The starting design was an antibody Fv set against an integrase from Pseudomonas, possibly just one domain of that protein.

Target sequence: MALVGRRDGRNFDYGRQLSYAGPQALKDMFGGGHYGTVRAHCDRWLVFVKWCRSEEGPGVNDTRKIERQVLTNYVAHLRCLVERGGLAISTAQNRLSSVNRTIAVLPQPQLLADL

Starting Fv: VH: QVQLVQSGAEVKKPGSSVKVSCKASGYSVTSHDMNWVRQAPGQGLEWMGEIFFGNGDTYYNEKFKAKATITADKSTSTAYMELSSLRSEDTAVYYCARDFIDNPGALDYWGQGTTVTVSS VL: DIQMTQSPSSLSASVGDRVTITCRASQDIFFSLNWYQQKPGKAPKLLIYYTDRLQSGVPSRFSGSGSGTDFTFTISSLQPEDIATYFCQQDAKSPYTFGGGTKVEIK

Predicted structure:
């Protein structure tokens, strides 16, 4: 897997908008191929984007505006869903893992978060 | 129930400008992008740019960045696109289109289109 | 910019026929491909998003498949109301780009 090499700044400005910057970064992280795995990560990333843009979320749509408090709030959101029985803990962990992976390869990565 | 209603057709002279409006109803605009797409006569579709109603962030196709200015008024649920320094090649139908909440690169509702004709 | 090439540019088929349209991207766009229907004088209508996901309210005779650079749109049994031009569109990278369209007619 070429994840570290892709974060070395080779070639990319994935754009600023969350919905297409994340999937492009995820695709490059896996070095091409791995379509089933990458598609699963992209689906979980888009769930995060939907929350980011929602009234319950921070109202952001730009990769540069994802700072620590956005991620902290997302963790709290996922924890709330798990505690209320609306989401399995394993699903919440997978969603956070996919977000952390995507953030790690975007131009200005933020701190990773745990549940 | 989602509706995007655009302003009426415009006939303009070269060098002038035009401002097209797109009024949204039937949904909460703050969680969506509004996109602008043009279709010149006998041509395909070209994406011009978009604005996120939630905070006003704009993203442009570089081809149109000097030509178009995209704005929005959250209080009236209306997006605008102003085209400057019009030339005959700007003659086209201009659509506004909302992104799909589950896949923001897809455009799930479109306005009826605004025909802009630029002629001397 | 990512170039999207559709083929054929036009086709004629009978009611009930299976219709297949292809779309090729100039670079790997993964599954980031949408399909639209446009009838004369009307705005485009989203049929399929993310390669193979059917938009709500769209008849099940419409389907999509593919990945990477090669994508296919299928109408399993052509109906008279399906006379339209069909466009593919990528959303993998800005700017979003559209295919040149495929005009579908009834024989």
């Amino acid at each position: 897997m070429a994840l570290v090499g892709r974060r070395d700044g080779r070639n990319f400005d994935y754009g600023r908008q969350l919905s297409y910057a994340g999937p492009q970064a995820l695709k490059d992280m896996f070095g091409g191929g791995h379509y089933g795995t990458v598609r699963a990560h992209c689906d979980r990333w888009l769930v995060f984007v939907k929350w980011c843009r929602s009234e319950e979320g921070p109202g952001v749509n730009d990769t540069r505006k994802i700072e620590r408090q956005v991620l902290t709030n997302y963790v709290a959101h996922l924890r709330c869903l798990v505690e209320r029985g609306g989401l399995a803990i394993s699903t919440a962990q997978n969603r956070l893992s996919s977000v952390n992976r995507t953030i790690a390869v975007l131009p200005q990565p933020q701190l990773l978060a745990d549940l | 129930q989602v509706q995007l209603v655009q302003s009426g057709a415009e006939v303009k002279k070269p060098g002038s400008s035009v401002k097209v409006s797109c009024k949204a109803s039937g949904y909460s605009v703050t969680s969506h992008d509004m996109n602008w797409v043009r279709q010149a006569p006998g041509q395909g579709l070209e994406w011009m740019g978009e604005i996120f109603f939630g905070n006003g962030d704009t993203y442009y196709n570089e081809k149109f960045k000097a030509k178009a200015t995209i704005t929005a008024d959250k209080s009236t649920s209306t997006a605008y696109m102003e085209l400057s320094s019009l030339r005959s090649e700007d003659t086209a139908v201009y659509y506004c289109a909302r992104d799909f909440i589950d896949n923001p690169g897809a455009l799930d509702y479109w306005g009826q289109g605004t025909t802009v004709t630029v002629s001397s | 910019d990512i170039q999207m090439t559709q083929s054929p540019s036009s086709l004629s088929a009978s009611v009930g026929d299976r219709v297949t349209i292809t779309c090729r991207a100039s670079q790997d766009i993964f599954f980031s491909l949408n399909w639209y229907q446009q009838k004369p004088g009307k705005a485009p209508k989203l049929l399929i998003y993310y390669t193979d996901r059917l938009q709500s309210g769209v008849p099940s005779r419409f389907s999509g498949s593919g990945s990477g650079t090669d994508f296919t749109f299928t109408i399993s049994s052509l109906q008279p109301e399906d006379i339209a031009t069909y466009f593919c569109q990528q959303d993998a990278k800005s700017p979003y780009t559209f295919g040149g369209g495929t005009k579908v007619e009834i024989k």

Binder residues carry the prefix H: (heavy chain) or L: (light chain) and are numbered sequentially along each chain; residues without a prefix belong to the target. All structures and binding changes described here were computed, and none was observed experimentally.

The heavy chain met the target's Lys50 and Arg53 with acidic side chains, while its CDR-H2 lay against the loop running from Gly59 to Asp62. The light chain set aromatic rings against a helical surface that included Tyr20, Tyr35 and Arg39. Each step made one replacement in the incumbent, the best design up to that point.

## Step 1: H:Tyr59 to Asn

H:Tyr59, in CDR-H2, rested against Arg16 and Gln17 and hydrogen-bonded to Asp62. The call for Asn was no difference in predicted binding. It kept only the Gln17 contact, while elsewhere the backbone of L:Ala92 gained a hydrogen bond to Gln24. The ring's other contacts were apparently dispensable or offset, and Tyr stayed.

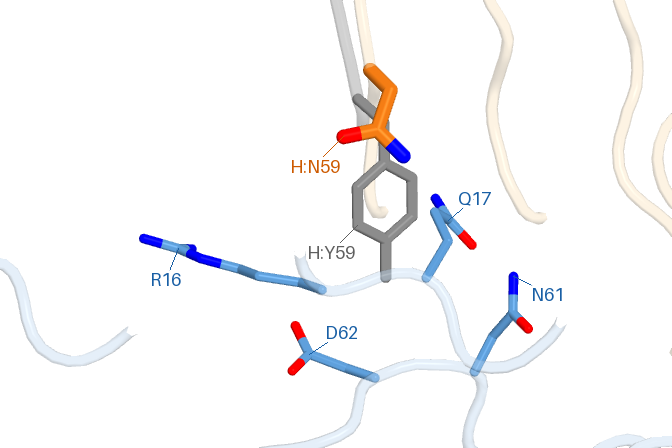
H:Tyr59 to Asn beside Arg16, Gln17, Asn61 and Asp62, with the old side chain gray, the new one orange and target residues blue. Dashes in these pictures mark polar contacts in a single prediction; only those that persist from model to model count as bonds in the text.

## Step 2: H:Asp102 to Glu

H:Asp102, in CDR-H3, formed a salt bridge with Lys50. When Glu was introduced, the modelled complex was about as tight as before. The bridge survived, probably because a flexible lysine can accommodate a slightly longer acid. Asp was retained.

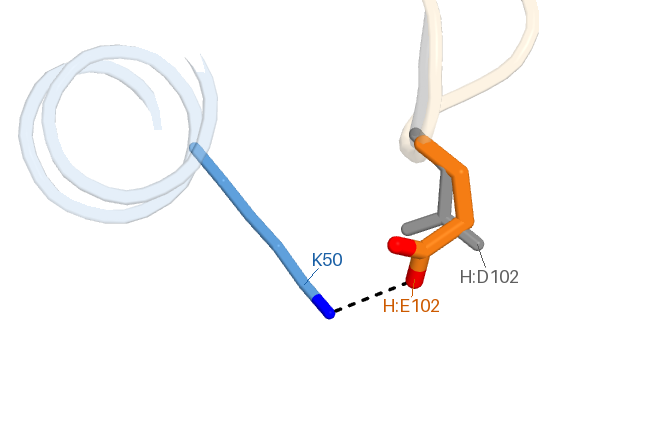
H:Asp102 to Glu, shown with Lys50.

## Step 3: L:Asp28 to Trp

L:Asp28, in CDR-L1, lay against Lys27, bonded to it through the backbone, and hydrogen-bonded to Tyr35. With Trp here, binding was predicted to be far poorer. The variant could not be placed reliably on the target, so its contacts are unknown. A bulky ring may simply not fit where the small acid sat, and it was discarded.

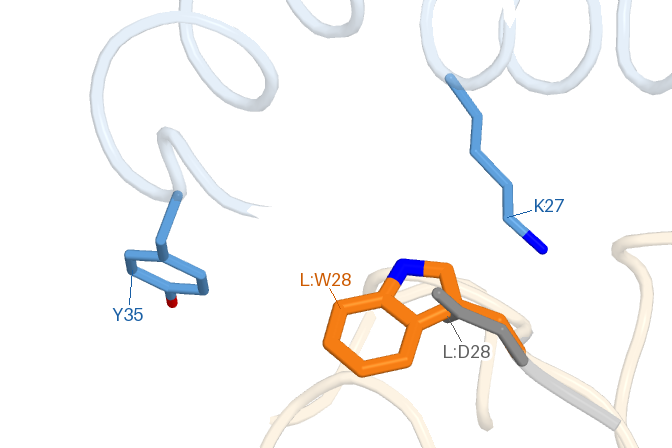
L:Asp28 to Trp, shown with Lys27 and Tyr35.

## Step 4: L:Ser94 to Trp

L:Ser94, in CDR-L3, sat against Tyr20. Once Trp replaced it, the computed interaction remained at the incumbent's level. Trp contacted both Gln17 and Tyr20 and made a backbone hydrogen bond to Tyr20, and L:Ala92 bonded to Gln24. However, H:Asp33 lost its bond to Asn61, and H:Phe52 lost touch with Gly59 and Val60. The gains and losses plausibly cancelled, and the incumbent stood.

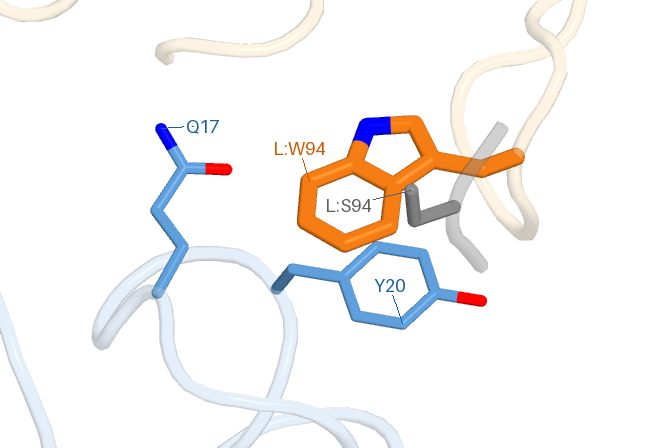
L:Ser94 to Trp, shown with Gln17 and Tyr20.

## Step 5: L:Ser94 to Ile

The same serine beside Tyr20 was next changed to Ile. This variant's predicted affinity rose above the incumbent's. Tyr20 remained the only partner, so the contacts alone did not explain the gain. A medium-sized hydrophobic side chain may cover the ring better than Ser without disturbing the heavy chain as Trp did. This design became the incumbent.

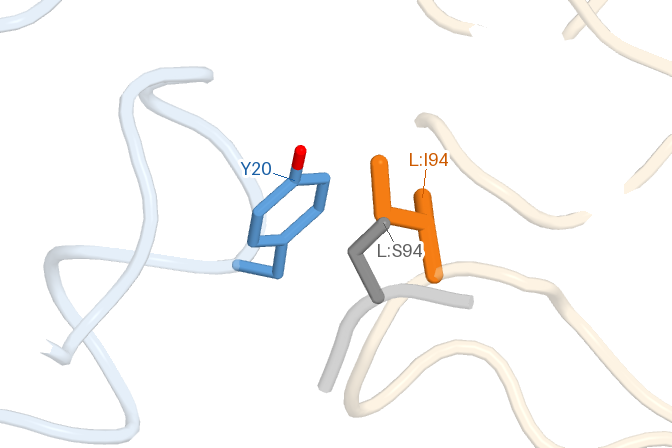
L:Ser94 to Ile, shown with Tyr20.

## Step 6: H:Asn55 to Arg

H:Asn55, in CDR-H2, only grazed Gly59 and Lys65. The call for Arg was far worse predicted binding, even though it formed a hydrogen bond to the backbone of Gly59. The contacts did not account for the drop, although a long, positive side chain near Lys65 could bring crowding or repulsion. Asn stayed.

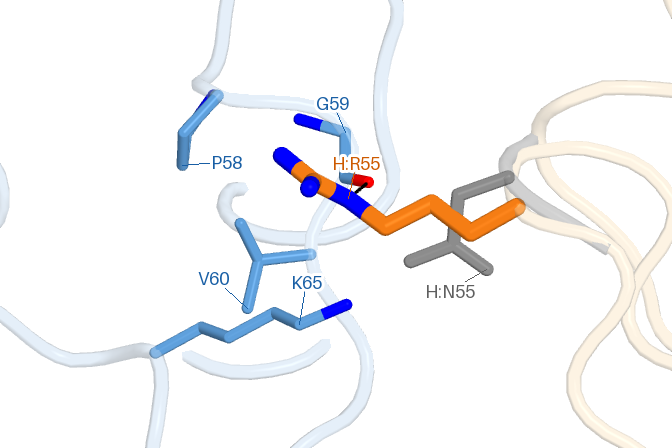
H:Asn55 to Arg, shown with Pro58, Gly59, Val60 and Lys65.

## Step 7: H:Pro104 to Ala

H:Pro104, in CDR-H3, pressed against Ser19 and Arg53. When Ala was introduced, the modelled complex was much weaker. The methyl group made only glancing contact with Gln17, Ser19 and Arg53. Proline probably both filled this space and stiffened the loop, so it was kept.

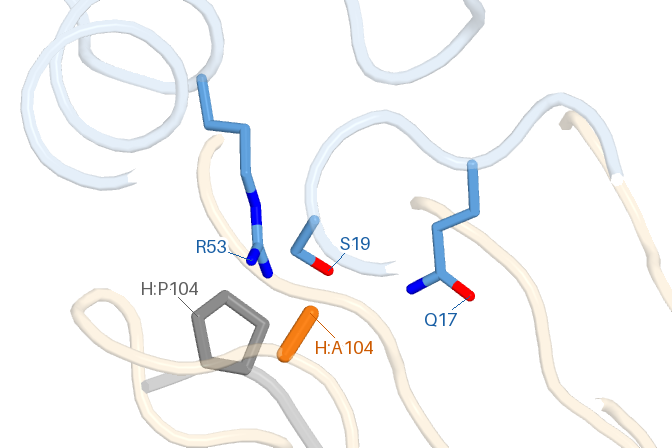
H:Pro104 to Ala, shown with Gln17, Ser19 and Arg53.

## Step 8: H:Asp102 to Pro

H:Asp102, still paired with Lys50, was now changed to Pro. Binding was expected to be poorer as a result. The salt bridge disappeared, leaving a faint contact with Leu46. Since Glu had been tolerated, the missing charge was the likely cause, though proline may also have strained the loop. Asp remained.

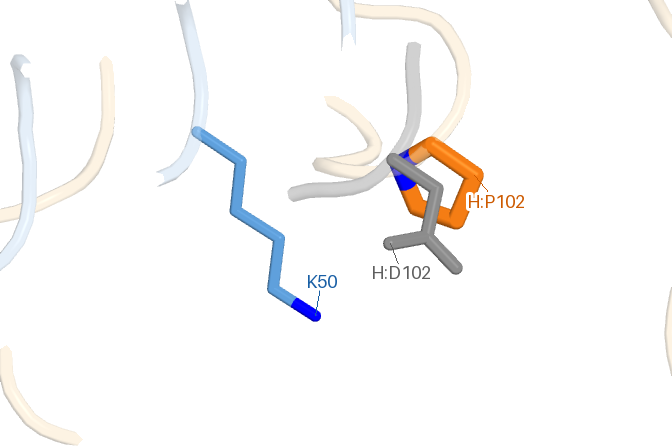
H:Asp102 to Pro, shown with Lys50.

## Step 9: L:Ala92 to Phe

L:Ala92, in CDR-L3, hardly reached Tyr20 and Gln24. Once Phe replaced it, the computed interaction was strengthened. Phe settled against Pro23, Gln24 and Lys27, its backbone bonded to Gln24, and L:Asp28 gained a salt bridge with Lys27. That backbone bond had also appeared in steps 1 and 4 without a net benefit, which points toward the ring covering unused helix surface. The new incumbent carried both L:Ile94 and L:Phe92.

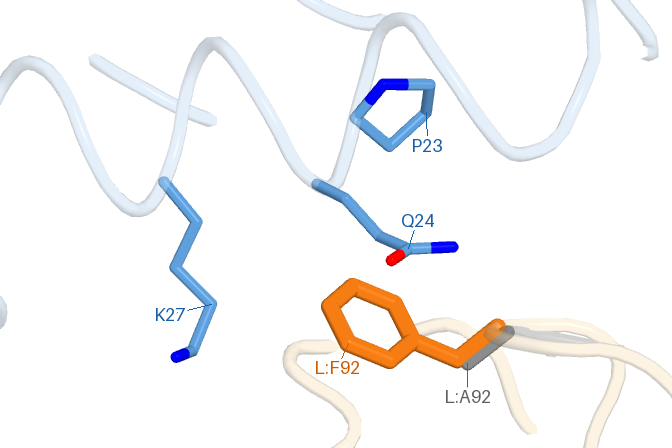
L:Ala92 to Phe, shown with Pro23, Gln24 and Lys27.

## Step 10: H:Phe52 to Gln

H:Phe52, in CDR-H2, nestled among Arg53, Gly59, Val60 and Asn61. The Gln variant's predicted affinity sank far below the incumbent's. Gln merely brushed Gln17 and Asn61. In addition, H:Thr30 lost a hydrogen bond to Glu55, H:Asp57 its bridge to Lys65, and H:Tyr59 its contact with Gln17. The ring seemed to seat this whole region, and it was retained.

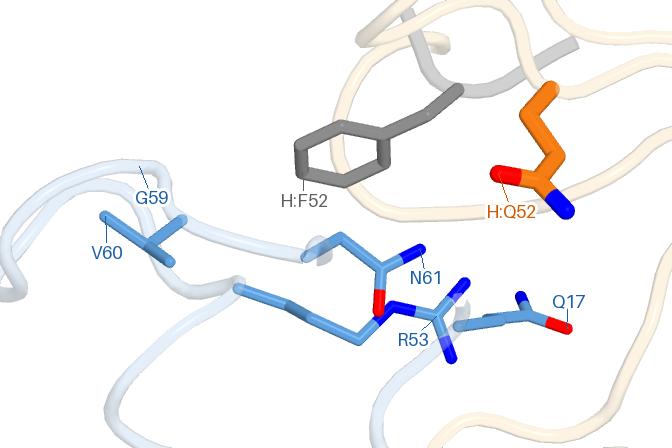
H:Phe52 to Gln, shown with Gln17, Arg53, Gly59, Val60 and Asn61.

## Step 11: H:Gly54 to Arg

H:Gly54, also in CDR-H2, had no consistent contact with the target. The call for Arg was essentially no change in predicted binding. It hydrogen-bonded to the backbones of Arg53 and Ser54 and lay against Gly59. Such bonds may barely repay the cost of immobilizing a long side chain and displacing water. Gly stayed.

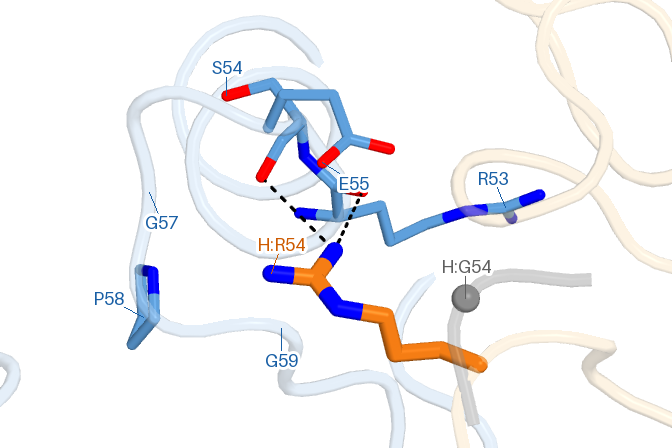
H:Gly54 to Arg, shown with Arg53, Ser54, Glu55, Gly57, Pro58 and Gly59.

## Step 12: L:Asp91 to Glu

L:Asp91, in CDR-L3, made marginal contact with Tyr20. When Glu was introduced, the modelled complex was neither clearly tighter nor weaker. The longer acid remained just as peripheral, apparently finding no new partner, and the incumbent was unchanged.

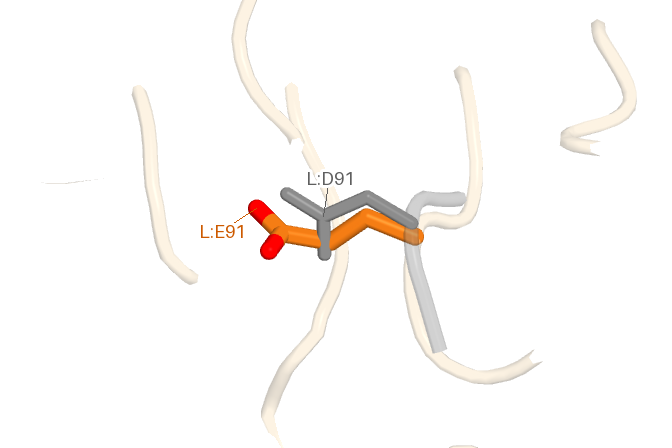
L:Asp91 to Glu, with no target residue near enough to draw.

## Step 13: H:Phe100 to Asn

H:Phe100 belonged to CDR-H3 but did not steadily touch the target. With Asn in its place, binding was predicted to be comparable. Asn made no lasting contact either, which suggests that this side chain contributed little to recognition. Phe was left in place.

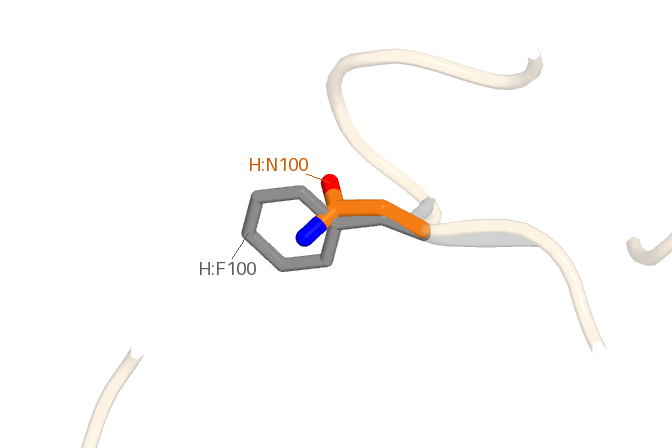
H:Phe100 to Asn, with no target residue near enough to draw.

## Step 14: L:Phe30 to Met

L:Phe30, in CDR-L1, lay against Tyr35, Val38, Arg39 and Cys42. Once Met replaced it, the computed interaction grew stronger. Met kept Tyr35 and Val38 but exchanged Arg39 and Cys42 for Pro23 and Lys27. L:Asp28 traded its salt bridge with Lys27 for a backbone hydrogen bond and leaned against Tyr35, while H:Thr30 lost its bond to Glu55. Flexible Met may have fitted better between the helices, next to the surface covered by L:Phe92. It was carried forward in the new incumbent.

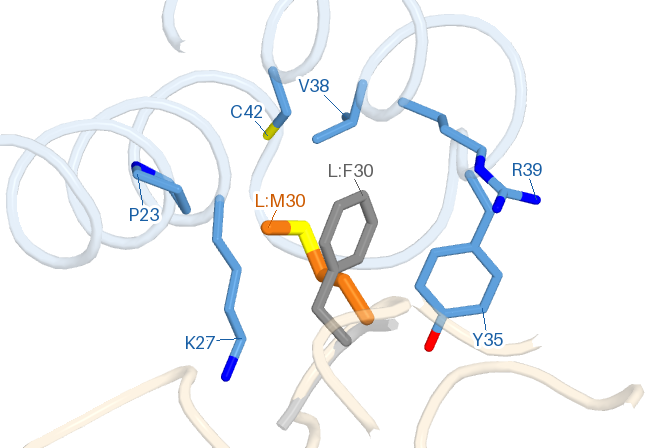
L:Phe30 to Met, shown with Pro23, Lys27, Tyr35, Val38, Arg39 and Cys42.

## Step 15: H:Ile101 to Glu

H:Ile101, in CDR-H3, rested along Lys50. The Glu variant's predicted affinity stayed level with the incumbent's. Glu preserved that contact and added a salt bridge, but Lys50 was already paired with H:Asp102, so another acid may have offered little. Ile was kept.

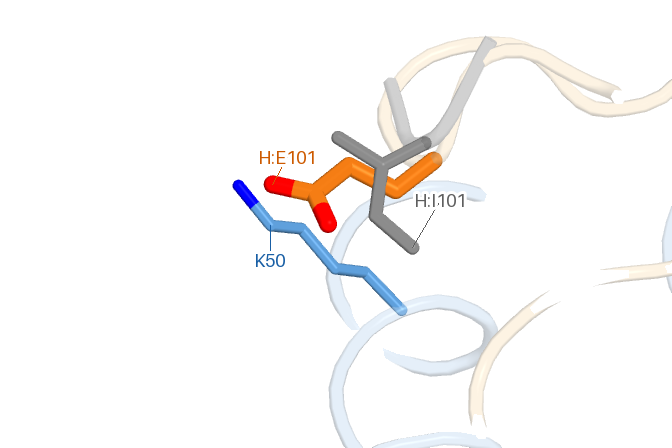
H:Ile101 to Glu, shown with Lys50.

## Step 16: H:Asp57 to Thr

H:Asp57, in CDR-H2, formed a salt bridge with Lys65 while sitting near the similarly charged Asp62. The call for Thr was far worse predicted binding. Thr only skimmed Asn61 and Asp62, and the distant L:Asp28 lost its backbone bond to Lys27. The attraction to Lys65 apparently outweighed any repulsion from Asp62, and the acid stayed.

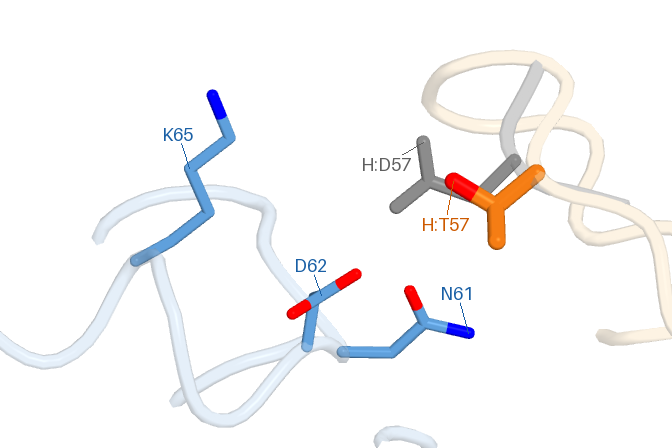
H:Asp57 to Thr, shown with Asn61, Asp62 and Lys65.

## Step 17: H:Asp99 to Phe

H:Asp99, in CDR-H3, formed a salt bridge with Arg53. When Phe was introduced, the modelled complex was weaker. The ring lay against Arg53, but H:Pro104 lost contact with that arginine, H:Asp33 its bond to Asn61, and L:Asp28 its backbone bond to Lys27. Aromatic contact seemed a poor substitute for charge pairing here, and Asp was retained.

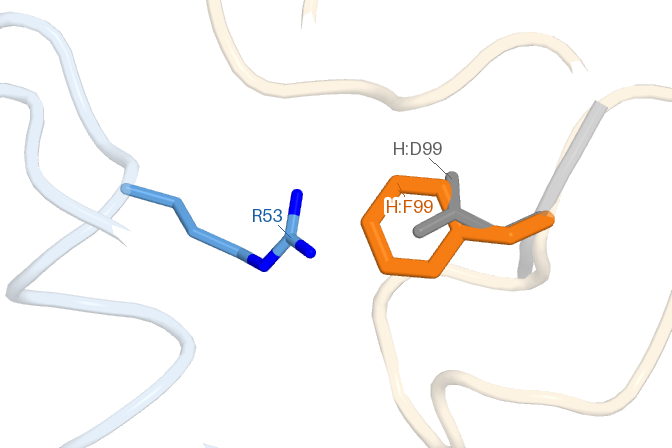
H:Asp99 to Phe, shown with Arg53.

## The final design

The best design overall came from step 14 and carried L:Ser94 to Ile, L:Ala92 to Phe and L:Phe30 to Met. It was predicted to bind far better than the starting Fv, and its interface was modelled with confidence.

Final Fv: VH: QVQLVQSGAEVKKPGSSVKVSCKASGYSVTSHDMNWVRQAPGQGLEWMGEIFFGNGDTYYNEKFKAKATITADKSTSTAYMELSSLRSEDTAVYYCARDFIDNPGALDYWGQGTTVTVSS VL: DIQMTQSPSSLSASVGDRVTITCRASQDIMFSLNWYQQKPGKAPKLLIYYTDRLQSGVPSRFSGSGSGTDFTFTISSLQPEDIATYFCQQDFKIPYTFGGGTKVEIK

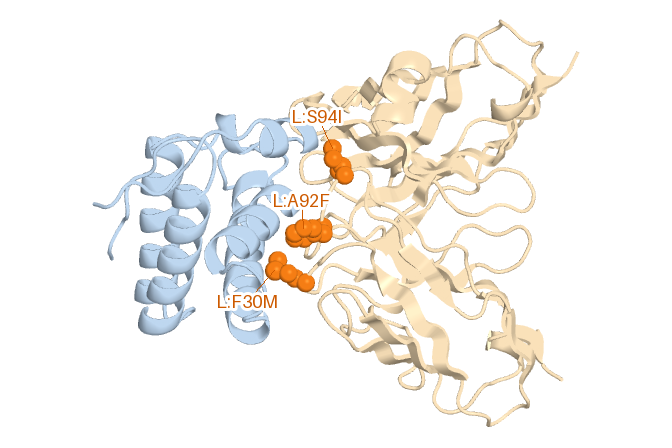
The whole final complex, with the target pale blue, the binder pale orange and side chains that differ from the start as orange spheres.

On the heavy chain, the predictions favored keeping acids opposite the target's basic residues: H:Asp57 for Lys65, H:Asp99 for Arg53, and Asp or Glu at H:102 for Lys50. They also favored the close-fitting rings of H:Phe52 and H:Pro104, both against Arg53. H:Asp33 bridged to that arginine too, and L:Asp52 and L:Arg53 paired with Arg39 and Asp43, but these positions went untested.

On the light chain, the predictions favored hydrophobic side chains sized to the helical surface: Ile at L:94 against Tyr20, Phe at L:92 over Pro23, Gln24 and Lys27, and Met at L:30 reaching from Pro23 to Val38.

Extra bulk at L:94, extra polar bonds at H:54 or H:101, and the replacements at H:59, H:100 and L:91 brought no predicted benefit. The changes to avoid, by these predictions, were Trp at L:28, Arg at H:55, and replacements that removed the acids at H:57, H:99 and H:102 or the rings at H:52 and H:104.